Q: What surface of the target does this binder cover? The target is RcdA, the regulator of CtrA degradation from Pseudomonadota, and the design is a 68-residue minibinder.

Target: MSNHQFPFTVKLVESLYVEAMVLADEARSYFELTPEDQGLTRHDDIRIDMSCESLRVTTRLMHSIAWLLNQKAYFAGELSLHQLHSRSRSLGKCTSSDPFVVARLPQEAQRLVQETQHLLDRLVRLEKSLEAERLGFVEETALRPAVLQMQARLASELA

Starting binder: MKLTITLENEKGEIQRVVAYAKTPARLLGLGLAMLRYVKDKFLKGAFAVSAEIDPDAGGPENDWEIVS

In silico complex, binder last:
């Protein structure tokens, strides 16, 4: 029932999954580099911060991808709604990055930290929107506001 | 540090896949491989997936293992 009422949501989930997988591949490649190839010195506080931020990025990506896989399986008819709700509670627990710490990192690290945080923030909001719709709120109203919110968010992120 | 991917079916049966690594980048690579393996092996099993990272867990430098 709800799958046929939210075709934009299926496309959005697929798009976010692709985005998450691209970010994961980029993060793995970048954080596997030696400190020298990352542009870091041998003995500074930035190396410790880099390690901490790489962990935050990894955590955000693993939680995001797991959540997206569950949504994809639900829309494919492979999970029930009950199964989906039993394990979908970890998105909001990822630690935020301190922007003053991030500003000292190399440019690619800054990008990965920011883009994974933005991805996670969008997924948390999408999760809340989906939970409201699946609890039986007015269908037509829920579709229209959700679409407009997603379009507005995309426009603001591109700006 | 330790990554745990937990699978749960409709009957409440739980299966866990665990990976250990010294770096977040290695752990991310192992996690992606684990998720592909889980998807290929359990696609029709109706498993809900969750992932948790314990940065302080020490362990052997193993790729991963399935635990129950």
């Amino acid at each position: 029932m709800s799958n046929h009422q939210f075709p934009f949501t299926v496309k959005l989930v697929e798009s976010l999954y692709v985005e998450a997988m691209v970010l994961a591949d980029e993060a793995r490649s970048y954080f596997e580099l030696t400190p020298e190839d990352q542009g870091l010195t041998r003995h500074d506080d930035i190396r410790i911060d880099m390690s901490c931020e790489s962990l935050r990025v990894t955590t955000r990506l693993m939680h995001s991808i797991a959540w997206l896989l569950n949504q994809k399986a639900y829309f494919a008819g492979e999970l029930s709604l009950h199964q989906l709700h039993s394990r979908s509670r970890s998105l909001g627990k990822c630690t935020s990055s301190d922007p003053f710490v991030v500003a000292r990192l190399p440019q690619e690290a800054q990008r990965l930290v920011q883009e994974t945080q933005h991805l996670l923030d969008r997924l948390v909001r999408l999760e809340k929107s989906l939970e409201a719709e699946r609890l039986g709120f007015v269908e037509e109203t829920a579709l229209r506001p959700a679409v407009l919110q997603m379009q507005a968010r995309l426009a603001s992120e591109l700006a | 540090m330790k990554l745990t991917i937990t699978l749960e079916n409709e009957k409440g049966e739980i299966q866990r896949v665990v990976a250990y690594a010294k770096t977040p980048a290695r752990l991310l690579g192992l996690g992606l491989a684990m998720l592909r393996y889980v998807k290929d092996k359990f696609l029709k099993g109706a498993f809900a997936v969750s992932a948790e990272i314990d940065p302080d867990a020490g362990g052997p430098e193993n790729d991963w293992e399935i635990v129950s």

A: It covers a mostly helical face, laying its own helix and a strand over the target's Thr58 and Met62 and reaching to Arg87. All structures and binding outcomes here are computed predictions, not measurements.

Q: With the start as our baseline, is E8N/A46G predicted to weaken binding?

A: No, it is predicted to strengthen it, and becomes the baseline. Asn8 stays against target Arg87 but loses the salt bridge, while Gly46 gains a backbone hydrogen bond to target Glu78. Glycine's flexibility may help this loop settle, though neither mutation is tested alone.

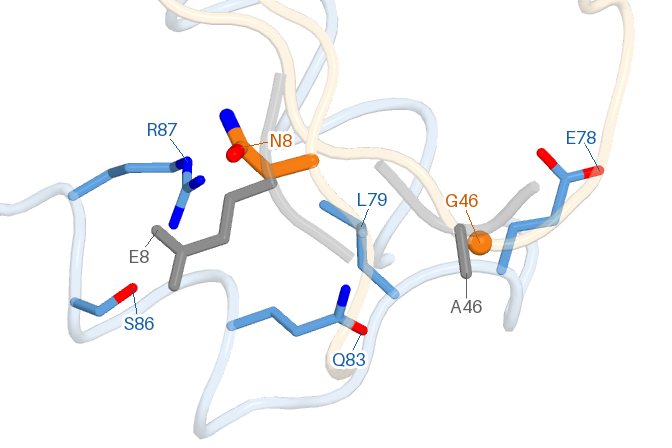
E8N/A46G near target Glu78, Gln83 and Arg87, with old side chains gray, new ones orange and target residues blue. Throughout, dashed lines are the polar contacts of just the one model drawn; the text goes by what most predictions agree on, which may be fewer bonds.

Q: Would I regret ordering N8E/A33D?

A: No, modelled binding improves, and this mutant is the new baseline. The restored Glu8 only grazes target Gln83 and Arg87, and binder helix position 33 has no lasting contact before or after. The contacts don't explain the gain.

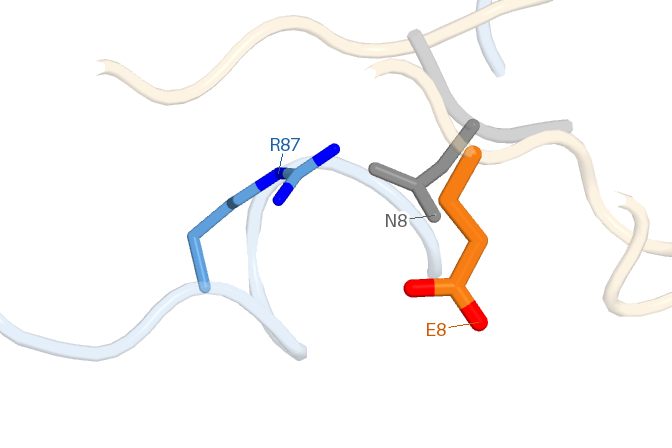
N8E beside target Arg87.

Q: How does L43K/G46Y fare against the baseline?

A: It is predicted to fare far worse. In the binder's loop, Lys43 loses leucine's light contacts with target Leu69 and Ala73, and Tyr46 lacks the backbone hydrogen bond that Gly46 makes to target Gln83 in this baseline. Either the charge or the bulk could be responsible.

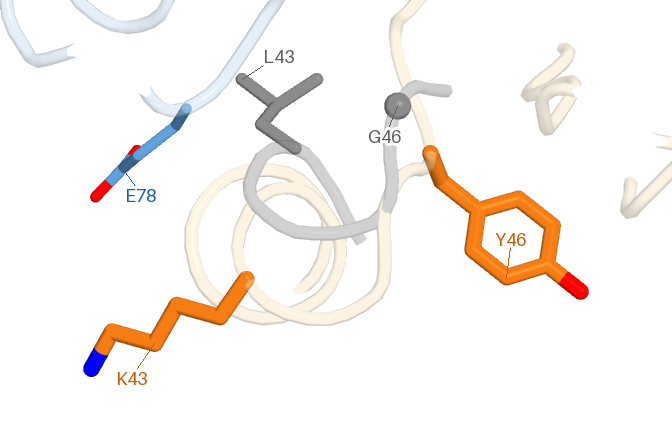
L43K/G46Y near target Glu78, with the old binder overlaid on the new pose.

Q: Does L28M/A48M weaken predicted binding?

A: No, it looks unaffected, so the baseline stays. On the binder's helix, Met28 trades target Ala27 for Val57 and keeps its other neighbours. On the strand, Met48 adds target Asn70, Gln83 and Leu84. Flexible methionine seems to fit both sites.

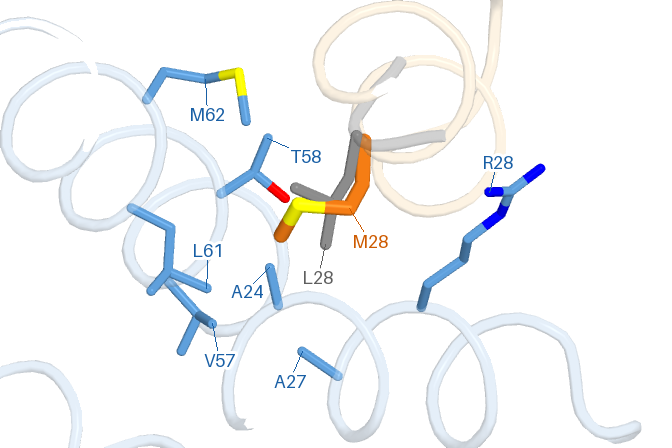
L28M among target Arg28, Val57, Thr58 and Leu61.

Q: Is E10I/G29L an order I'd regret?

A: Not really; expected binding is unchanged. Loop residue Ile10 still meets target Gln83 but cannot make glutamate's hydrogen bond to Ser80. Helix residue Leu29 rests against target Arg28, which glycine hardly reaches.

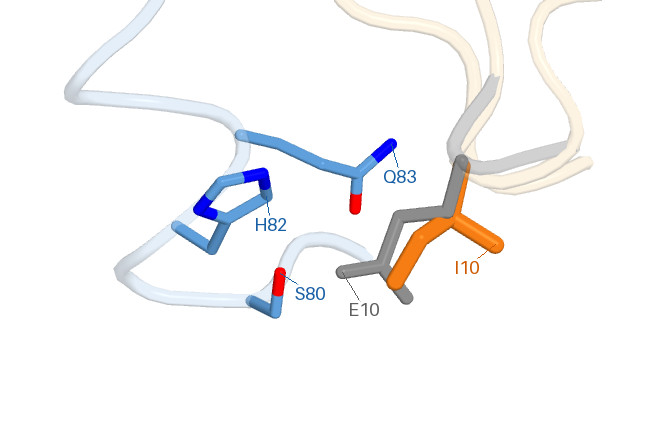
E10I near target Ser80, His82 and Gln83.

Q: How does K44S/I66V compare?

A: It fares about equally in the predictions. Both positions lie in binder loops: 44 only brushes target Glu78, and 66 has no stable contact with either side chain.

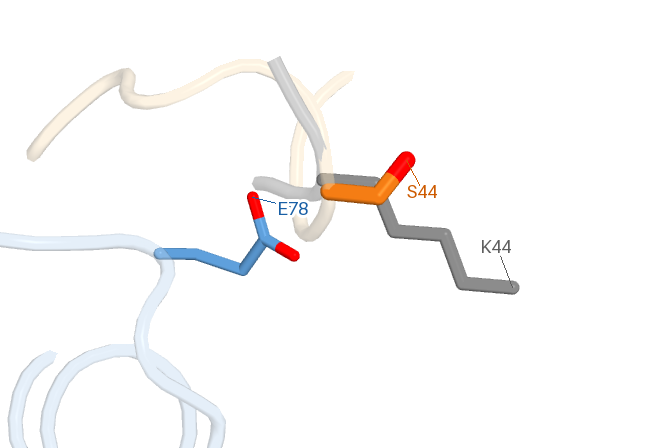
K44S beside target Glu78.

Q: Should I expect L32W/K44E to weaken binding?

A: Yes, that is the prediction. Helix residue Trp32 keeps target Met21 but exchanges nonpolar Ala24 and Met62 for charged Asp25 and Arg28. Glu44 puts a negative charge beside target Glu78. Poorer fit and repulsion are both plausible.

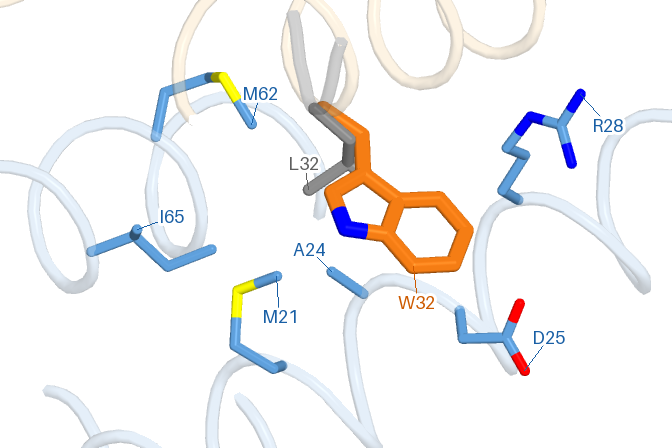
L32W among target Met21, Asp25, Arg28 and Met62.

Q: Would I be sorry to order G31S/V49Y?

A: Probably; computed binding gets far worse. Ser31 presses on target Met62, where glycine may leave room for the helices to approach. Tyr49 keeps the strand's backbone hydrogen bond to target Asn70 and adds contact with Arg87. Elsewhere, binder Glu10, Leu28 and Lys39 lose contacts, suggesting that the added bulk shifts the fit.

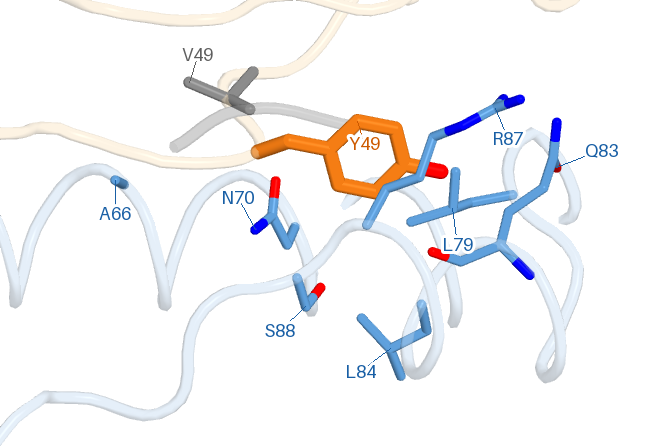
V49Y near target Asn70 and Arg87.

Q: How does the P24L/S50D mutant fare?

A: About equally, as modelled. Helix residue Leu24 adds target Phe31 and Thr58, and strand residue Asp50 forms a salt bridge with target Arg87. Binder Leu28 loses target Leu61, however, which may offset these gains.

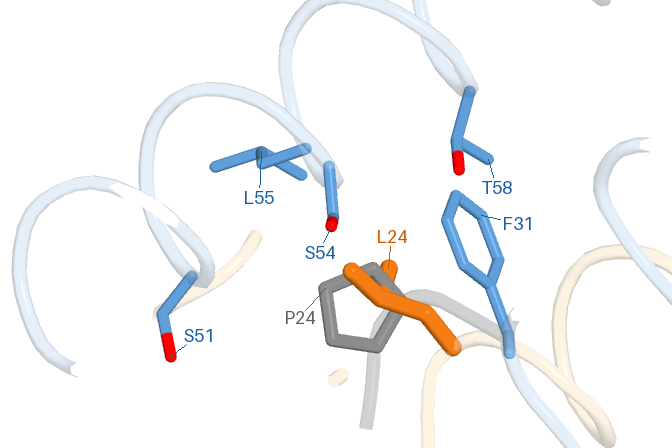
P24L among target Phe31, Ser54, Leu55 and Thr58.

Q: Does K44S/A48F reduce predicted affinity?

A: No, it looks unaffected. Ser44 skims target Glu78 as lysine does. Phe48 keeps target Arg87 and swaps Leu79 for Asn70 and Leu84, so there appears to be room for a ring.

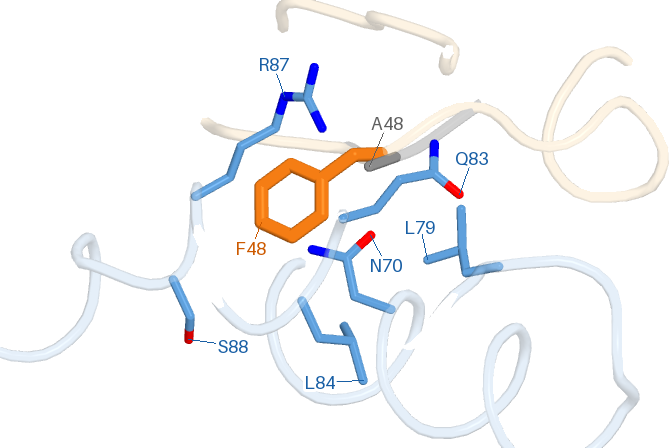
A48F near target Asn70, Leu84 and Arg87.

Q: Is G46Q/A48N something I'd regret ordering?

A: Probably; predicted binding falls sharply. Gln46 keeps the backbone hydrogen bond to target Gln83 and leans on Glu78. Asn48 leaves target Arg87 and hydrogen-bonds to Ser86 and the Gln83 backbone. Losing glycine's flexibility or partly burying a polar amide may cost more than those bonds return.

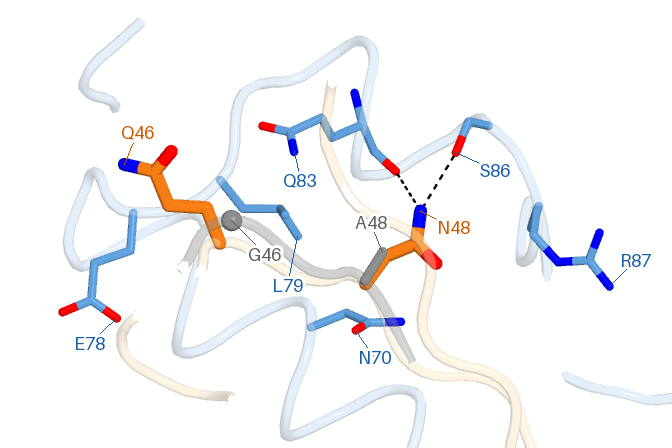
G46Q/A48N near target Glu78, Gln83 and Ser86.

Q: How does L28A/L35A stand against the baseline?

A: It is predicted to fare worse. Ala28 keeps target Arg28 but loses Ala27, Thr58 and Leu61. Ala35 touches target Met21 in place of Met62, Ile65 and Leu69. Alanine is probably too short to fill this largely hydrophobic surface.

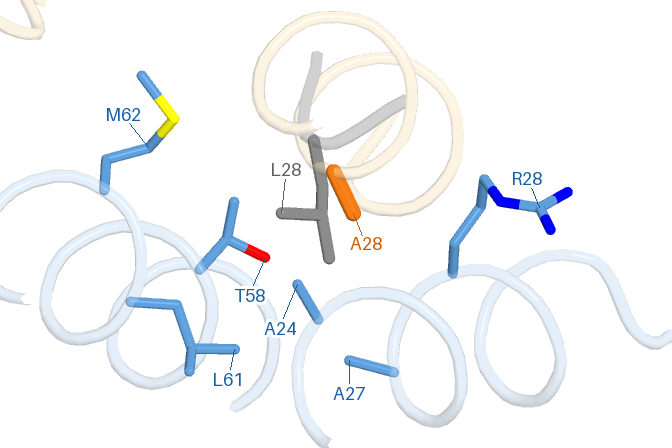
L28A among target Ala27, Arg28, Thr58 and Leu61.

Q: Does L28Y/I53P weaken modelled binding?

A: Yes, greatly. Tyr28 gives up target Ala27 and reaches Ala24 and Met62, while Pro53 keeps target Thr59 but loses Thr58. The ring may crowd its site, or proline, lacking a backbone NH, may disrupt the binder's strand.

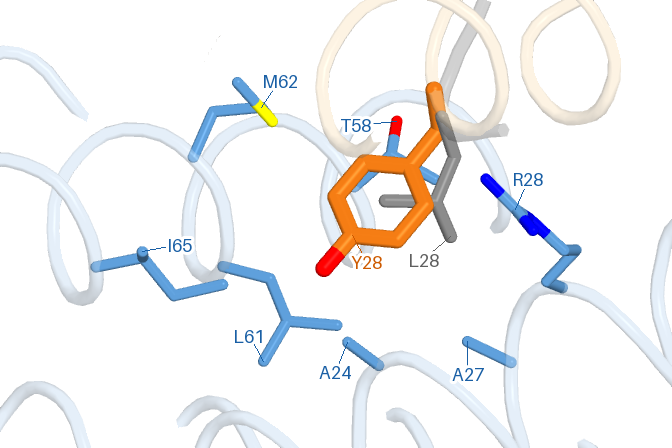
L28Y among target Ala24, Arg28, Leu61 and Met62.

Q: Would I regret choosing I14V/A48L?

A: Probably; expected binding is much worse. Binder strand position 14 has no lasting target contact either way. Leu48 moves from target Leu79 and Arg87 to Ala66 and Leu69, and binder Glu10 and Gly46 lose their hydrogen bonds to the target. This suggests that this end of the binder slips.

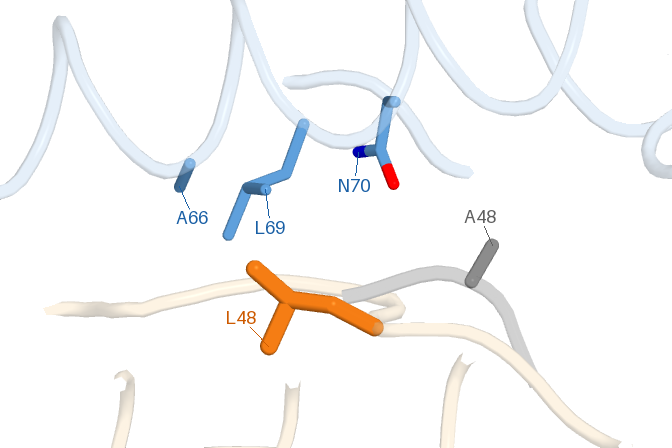
A48L near target Ala66, Leu69 and Asn70, with the old binder overlaid on the new pose.

Q: How does A48F/A51L do?

A: About the same, by prediction. Phe48 adds target Asn70 and Leu84, and Leu51, on the same strand, extends from target Met62 to His63 and Ala66. Binder Ile53 trades target Thr58 for Met62, which binder Leu3 no longer touches.

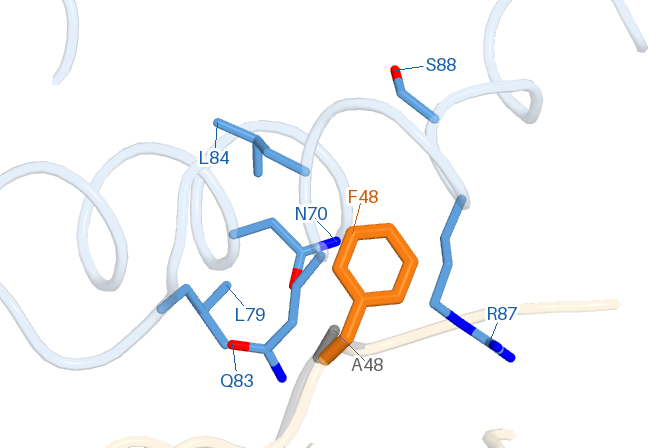
A48F among target Asn70, Leu79, Leu84 and Arg87.

Q: Is L32M/A48Q expected to weaken binding?

A: No, computed binding looks unaffected. Met32 keeps target Ala24 but exchanges Met21 and Met62 for Asp25. Gln48 retains alanine's neighbours and adds a hydrogen bond to the backbone of target Gln83, so a polar side chain can be tolerated here.

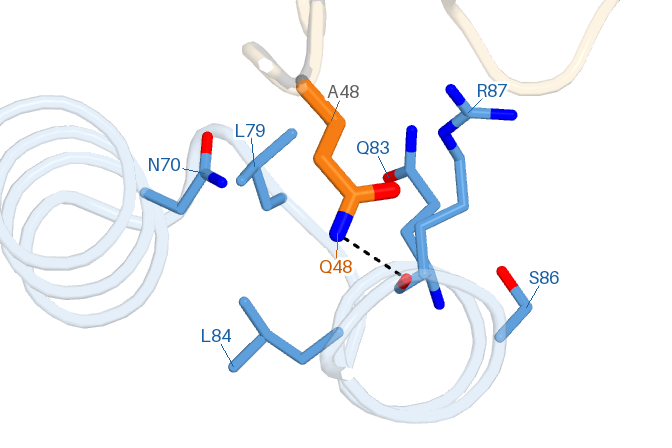
A48Q near target Leu79, Gln83 and Arg87.

Q: Which design comes out best overall?

A: The baseline reached with N8E/A33D. It differs from the start only by A33D/A46G and is predicted to bind far better, with a confidently modelled interface.

Its sequence: MKLTITLENEKGEIQRVVAYAKTPARLLGLGLDMLRYVKDKFLKGGFAVSAEIDPDAGGPENDWEIVS

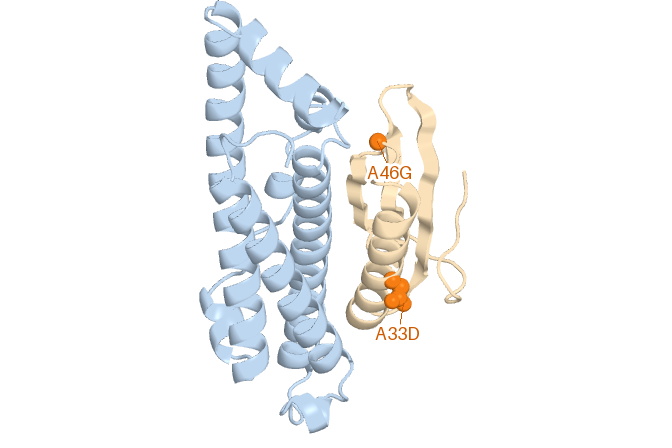
The final complex, with the target pale blue, the binder pale orange and A33D/A46G as orange spheres.

Q: So what does this target want from a binder?

A: The predictions favor a helix with medium-sized hydrophobic side chains, Leu28, Leu32 and Leu35, against target Met21, Leu61, Met62, Ile65 and Leu69. Methionine is tolerated at binder positions 28 and 32. Alongside, binder Ala51 and Ile53 cover target Met62, Thr58 and Thr59, while the backbones of binder Val49 and Gly46 bond to target Asn70 and Gln83.

They also favor glycine at binder position 46 together with aspartate at 33, although contacts give no reason for the aspartate. Alanine suffices at 48, where methionine, phenylalanine and glutamine bring no evident gain, and leucine and asparagine appear in much poorer mutants.

The changes to avoid are inferences, because the mutations come in pairs: trimming the binder's helix leucines or making them aromatic, replacing its Gly31 or Gly46, enlarging its Val49, putting proline in its contact strand, and placing an acidic side chain beside target Glu78.